# Nanobody substitutions against an archaeal plasmid stabilization protein

Target, a plasmid stabilization protein from Archaea: MSYEVLIAAEINEFLQNRSGKTRGIIKENLKKLEENPYPGGGPGDRERLPLKGEKRFRMHIGGTWTAFYSILEDEREIRISEILPIGEAHKKYGY

Starting nanobody: EVQLVESGGGVVQPGGSLRLSCVASRIISSNNFMAWYRQTPGNQRDWLATIGGDGDFQYADSVKGRFTVSRDNAKNTVYLQMNSLRPEDTALYYCRDQSQGYWGQGTLVTVSS

The two are predicted to dock like this:
């Protein structure tokens, strides 16, 4: 059951401003979501956001970055809405 | 490995209701995402509904308002309540542990006038 990962234009701009190595690491990790975006089945790098009413998930990338995404099952799409350094993700969402 | 066994399928008239059950052979974490799918001959399995640890998560537009997914973690069971059934709901219905990727064997639902 394969999903298409969609990256917002502003996230693509963010990635273009990273080193090729960092961009490659982030893209390689996001590609994992194509096979299984749900938490509970792998190494524990994915989790539903703990805020009440929040439907998004987060994925830790290499201990440095956190990607935030939505799962749209009818569309078979994973939409990446944010990529933040882990400290900024914690500050913004309180987890 | 975990085995998932669906039951509750049968023949029902249009407008009728059925409740499907999916029992797991081992305790499933309350944090796992569980789902229902269905399949007609010659087609891929279609996603219907997903339930997470804090309740139902998403429904396919084709069943929204008619089907309800629920779970009873003490019984290691997931349910699909199907109301206002239509002939196009005729299919083999599967339970899936989306977190772990396990599939059930399926239970047949036939909606026939």
């Amino acid at each position: 059951m394969s999903y298409e990962v969609l990256i917002a234009a502003e996230i693509n701009e963010f990635l273009q401003n990273r080193s090729g190595k960092t961009r490659g690491i982030i893209k390689e990790n996001l590609k994992k979501l194509e096979e299984n975006p749900y938490p509970g089945g792998g190494p524990g790098d994915r989790e539903r956001l703990p805020l009440k009413g929040e439907k998004r998930f987060r994925m830790h990338i290499g201990g440095t970055w956190t990607a935030f995404y939505s799962i749209l099952e009818d569309e078979r799409e994973i939409r990446i809405s944010e990529i933040l350094p882990i400290g900024e993700a914690h500050k913004k969402y309180g987890y | 490995e975990v085995q998932l066994v669906e039951s509750g399928g049968g023949v029902v008239q249009p407008g009728g209701s059925l409740r499907l059950s999916c029992v797991a052979s081992r305790i499933i974490s309350s944090n796992n995402f569980m789902a229902w799918y269905r399949q007609t001959p010659g087609n891929q399995r279609d996603w219907l509904a997903t339930i997470g640890g804090d309740g139902d998560f998403q429904y396919a537009d084709s069943v929204k308002g008619r089907f309800t997914v629920s779970r009873d973690n003490a019984k290691n069971t997931v349910y699909l309540q199907m109301n206002s059934l239509r002939p196009e709901d005729t299919a083999l219905y599967y339970c899936r542990d989306q977190s772990q990727g396990y599939w059930g064997q399926g239970t047949l639902v036939t909606v026939s006038s």

The site includes a target loop (N36, Y38 to G41), a patch formed by R48, K55 and F57, and the stretch from I71 to the acidic E73 and D74. Initially, the binder's CDR3 meets the loop, CDR2 and F33 of CDR1 meet the patch, and Q58, W47 and D61 line the stretch.

All structures and binding effects described here are computational predictions, not measurements. Numbering is sequential along each chain, and both chains have an F57.

## Step 1: F57L

F57L reads as a probable loss in predicted affinity against the starting design. Binder F57, in CDR2, lies against target R48, K55 and F57, whereas leucine makes only a backbone hydrogen bond to K55. Binder F33 and D56 pick up target R48, but Q58 loses both its hydrogen bonds to the target backbone. Leucine may be too small to cover the patch.

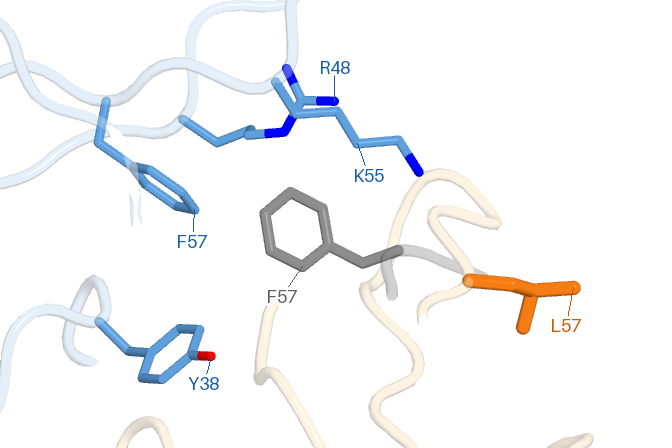
F57L near target Y38, R48, K55 and F57, with the old side chain gray, the new one orange and target residues blue. Only one of the repeated predictions is pictured each time, with dashes for its possible hydrogen bonds; the text goes by what most predictions agree on, which may be fewer bonds.

## Step 2: R96Y/Q98D/S99N

Predicted outcome for R96Y/Q98D/S99N: much looser than the running best. In CDR3, R96 only grazes target M1, but Q98 engages target Y38 and E73, and S99 hydrogen-bonds to the loop. The variant cannot be placed reliably. An aspartate near target E73 may be repelled, though no substitution is isolated.

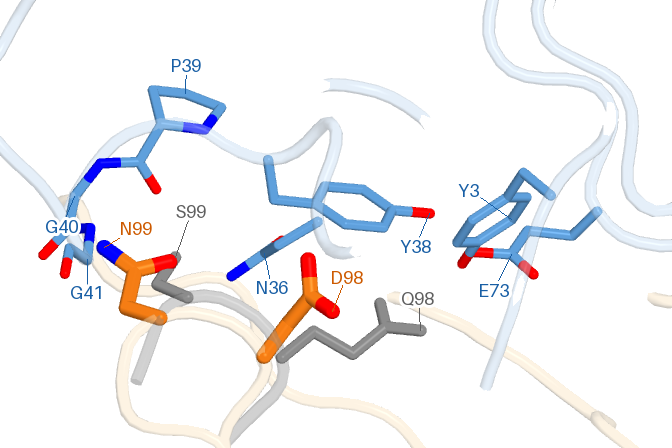
Q98D/S99N overlaid on the earlier pose, near target N36, Y38 to G41 and E73.

## Step 3: F57R

The F57R variant is predicted to bind less avidly than the running best. Like leucine, arginine trades the ring's packing for a backbone hydrogen bond to target K55, and binder Q58 loses its hydrogen bonds. Length apparently cannot replace a ring, and a positive charge may suit this basic patch poorly.

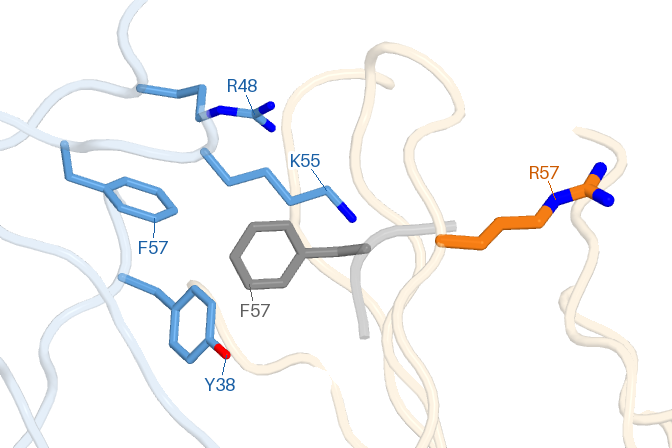
F57R near target Y38, R48, K55 and F57.

## Step 4: F33Y/F57T/Q58Y

F33Y/F57T/Q58Y comes out as a loss in computed affinity. Y33 keeps the old ring's contacts with target Y38, P39 and F57, but T57 has no lasting contact. Y58 rests on target K55 in place of glutamine's hydrogen bonds to I71 and E73. The two CDR2 changes seem the likelier causes.

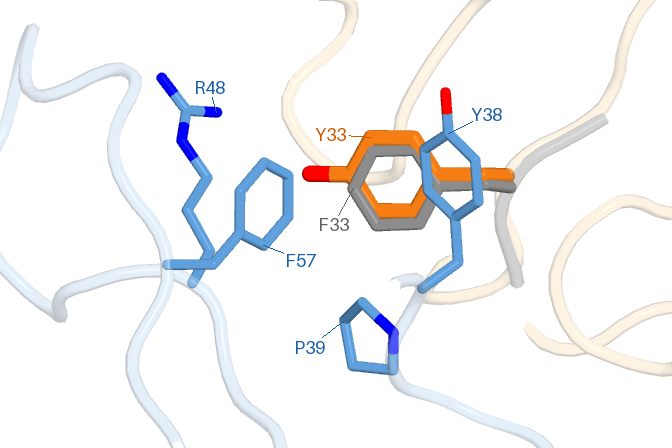
F33Y near target Y38, P39, R48 and F57.

## Step 5: F57E/Y59H/Q100L

Predicted outcome for F57E/Y59H/Q100L: looser than the running best. The packing at binder position 57 and Q58's hydrogen bonds vanish again. H59 makes no stable contact, and L100 exchanges a hydrogen bond to target G40 for packing against G41. New salt bridges from binder D56 to target R48 and K55 apparently do not compensate.

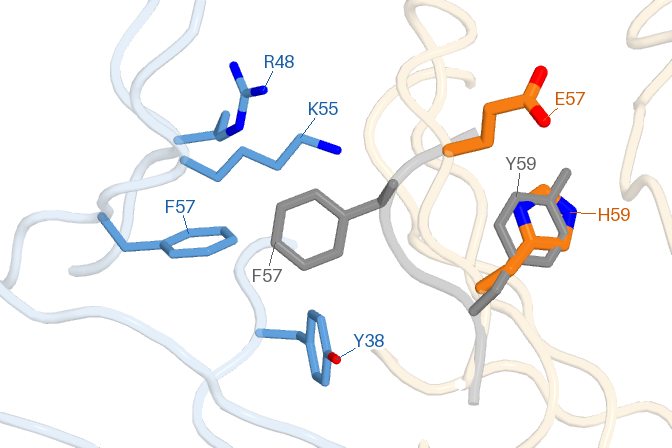
F57E/Y59H with target Y38, R48, K55 and F57.

## Step 6: N32L/F57Y/Q100M

The N32L/F57Y/Q100M variant is expected to bind far less avidly than the running best. It replaces two amides near target G40 with hydrophobic side chains and adds a hydroxyl to the ring covering the patch. Without a dependable pose, the cause remains open.

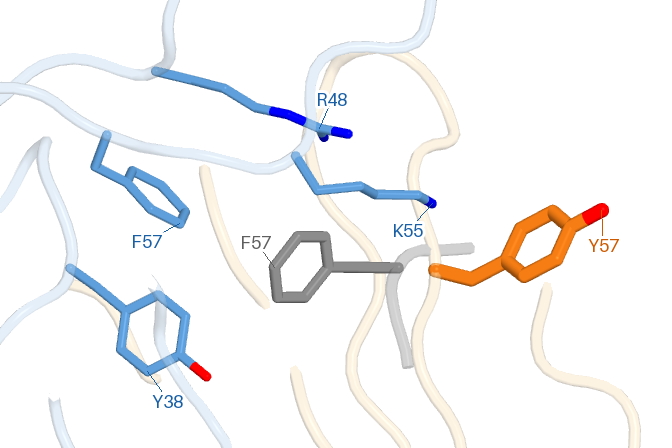
F57Y overlaid on the earlier pose, near target Y38, R48, K55 and F57.

## Step 7: Y59M

Y59M reads as a probable loss in modelled affinity. Both side chains merely brush target D74, yet binder F57 loses its packing on the patch. The tyrosine may therefore help hold CDR2 in position.

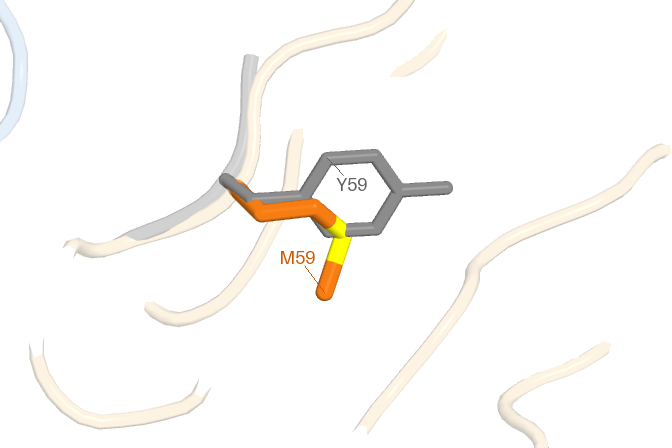
Y59M, with no target residue close enough to draw.

## Step 8: T50V

Predicted outcome for T50V: on par with the running best. Replacing a hydroxyl with a methyl turns this CDR2 residue's glancing contact with target Y38 into packing, without evident benefit. The starting design stays.

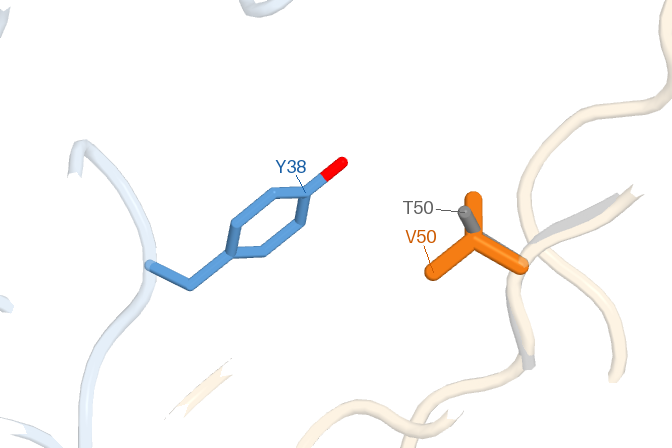
T50V beside target Y38.

## Step 9: D56Y

The D56Y variant is predicted to bind more avidly than the running best, and is carried forward. In CDR2, D56 scarcely reaches target K55, while tyrosine lies against R48, K55 and F57, taking over from binder F57. Binder F33 and Q58 also gain packing on target R48 and E73, respectively. A ring plausibly suits both the target's phenylalanine and the long stems of its basic residues.

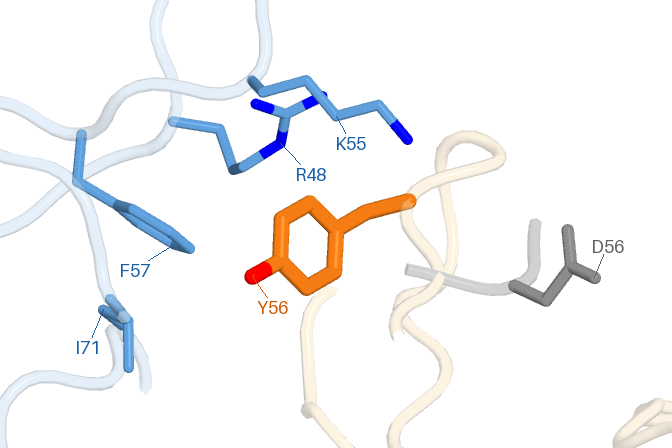
D56Y near target R48, K55, F57 and I71, with the old binder overlaid on the new pose.

## Step 10: T50S/D54S/S99R

T50S/D54S/S99R comes out as a large loss in predicted affinity, with no reliable pose. In the running best, T50 touches target Y38, D54 forms a salt bridge with target R48, and S99 fits against the loop. Reduced packing, lost charge and arginine's bulk could each contribute.

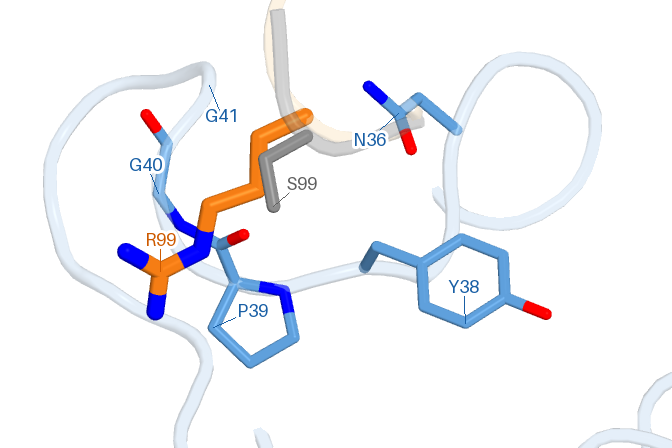
S99R overlaid on the earlier pose, near target N36 and Y38 to G41.

## Step 11: N32Y/D54Q/Q58E

Predicted outcome for N32Y/D54Q/Q58E: much looser than the running best. No trustworthy pose emerges. Binder N32 has little contact to lose, so likelier causes are D54Q removing the charge paired with target R48 and Q58E placing an acid near target E73 and D74.

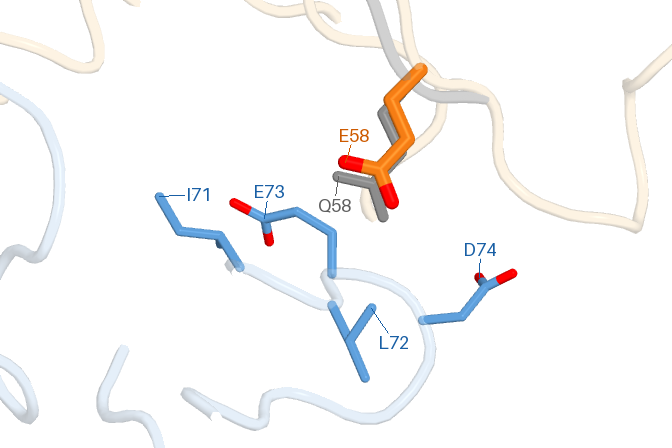
Q58E overlaid on the earlier pose, near target I71 to D74.

## Step 12: N32K/F33Y/T50V

The N32K/F33Y/T50V variant is expected to bind more avidly than the running best, and all three substitutions are kept alongside D56Y. K32, in CDR1, loses a faint contact with target G40. Y33 holds target Y38, P39 and F57 but leaves R48, and V50 meets Y38 as threonine does. These contacts do not explain the gain, and no single substitution can be credited.

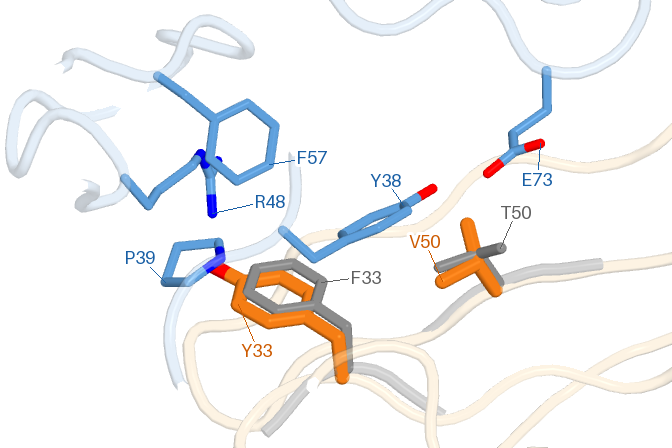
F33Y/T50V near target Y38, P39, R48, F57 and E73.

## Step 13: K32R/Q58T/S99A

K32R/Q58T/S99A reads as a probable loss in computed affinity. R32 only skims target G40, and the shorter T58 loses the hydrogen bonds to target I71 and E73. A99, lacking a hydroxyl, keeps contact with target N36 and G40 but loses its bonds to P39 and G41. Binder Q98's backbone bond to target N36 also goes. The thinner hydrogen-bond network is a plausible cause.

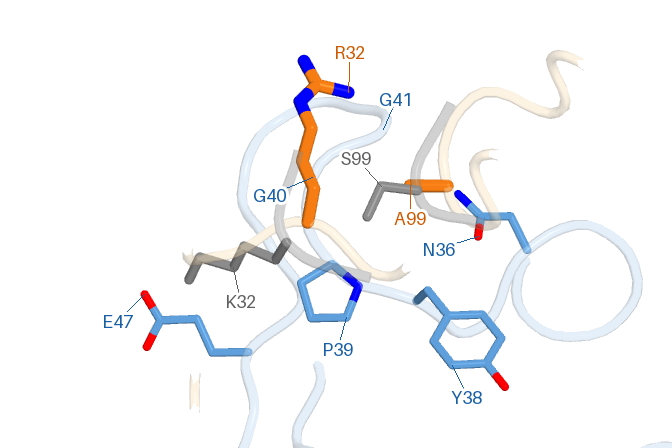
K32R/S99A near target N36, Y38 to G41 and E47.

## Step 14: Y33F/D54Y/Y56N

Predicted outcome for Y33F/D54Y/Y56N: far looser than the running best. The pose is too uncertain to read. F33 is tolerated in earlier designs, so suspicion falls on losing both the salt bridge to target R48 and the ring at binder position 56.

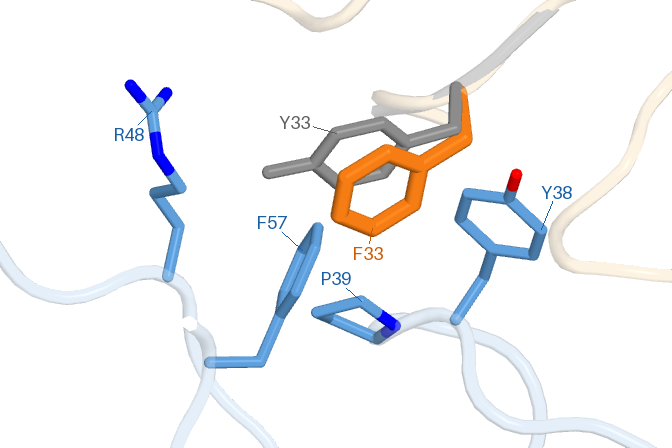
Y33F overlaid on the earlier pose, near target Y38, P39, R48 and F57.

## Step 15: Q98N

The Q98N variant is predicted to bind about as well as the running best, and is not kept. The shorter amide retains contacts with target N36 and Y38 but drops the hydrogen bond to E73, suggesting that bond matters little.

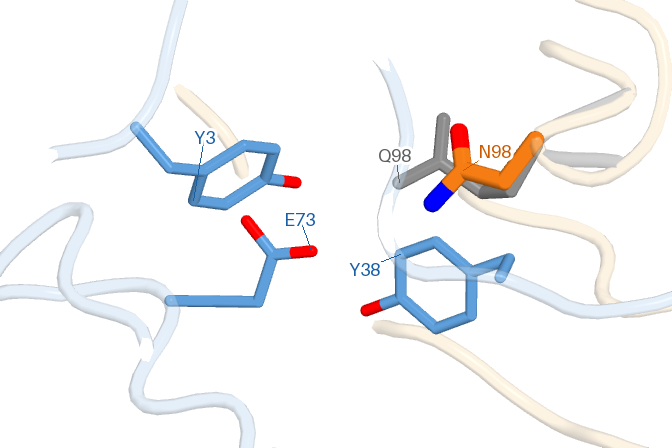
Q98N near target Y3, Y38 and E73.

## Step 16: F57W

F57W probably makes no real difference to predicted affinity, and is not kept. With binder Y56 covering the patch, the neighbouring phenylalanine hardly meets target K55, and tryptophan adds only a backbone hydrogen bond there.

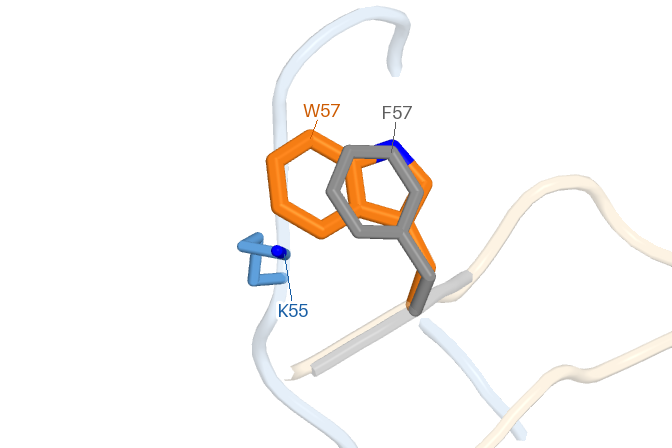
F57W beside target K55.

## Resulting design: N32K/F33Y/T50V/D56Y

The overall best comes from step 12. It is predicted to bind far better than the start, with a confidently modelled interface.

Final nanobody: EVQLVESGGGVVQPGGSLRLSCVASRIISSNKYMAWYRQTPGNQRDWLAVIGGDGYFQYADSVKGRFTVSRDNAKNTVYLQMNSLRPEDTALYYCRDQSQGYWGQGTLVTVSS

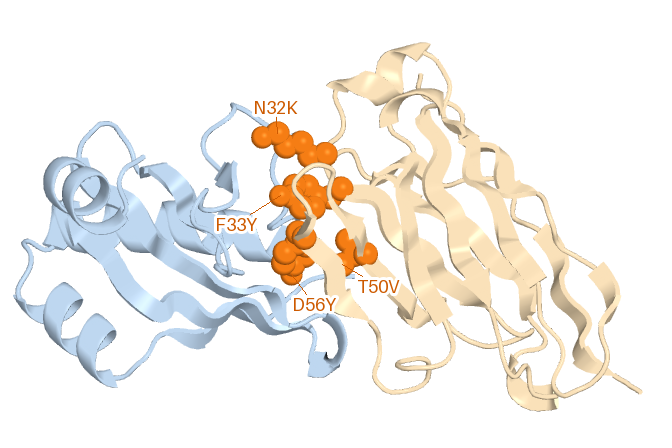
The final complex, with the target pale blue, the binder pale orange and side chains that differ from the start as orange spheres.

## What this target wants

The predictions favor a CDR2 aromatic ring against target R48, K55 and F57, best supplied here by Y56, with acidic D54 pairing with R48. Around target Y38, they favor an aromatic at binder position 33 and accept threonine or valine at 50 and either amide at 98.

They also favor keeping polar side chains that hydrogen-bond to the target backbone: long Q58 at target I71 and E73, and small S99 at the loop. Every variant altering binder D54, Q58, S99 or Q100 fares worse, although always alongside other substitutions.

The predictions argue against leaving the patch without a ring, replacing binder Y59 because it looks idle, and, more tentatively, adding acids near target E73.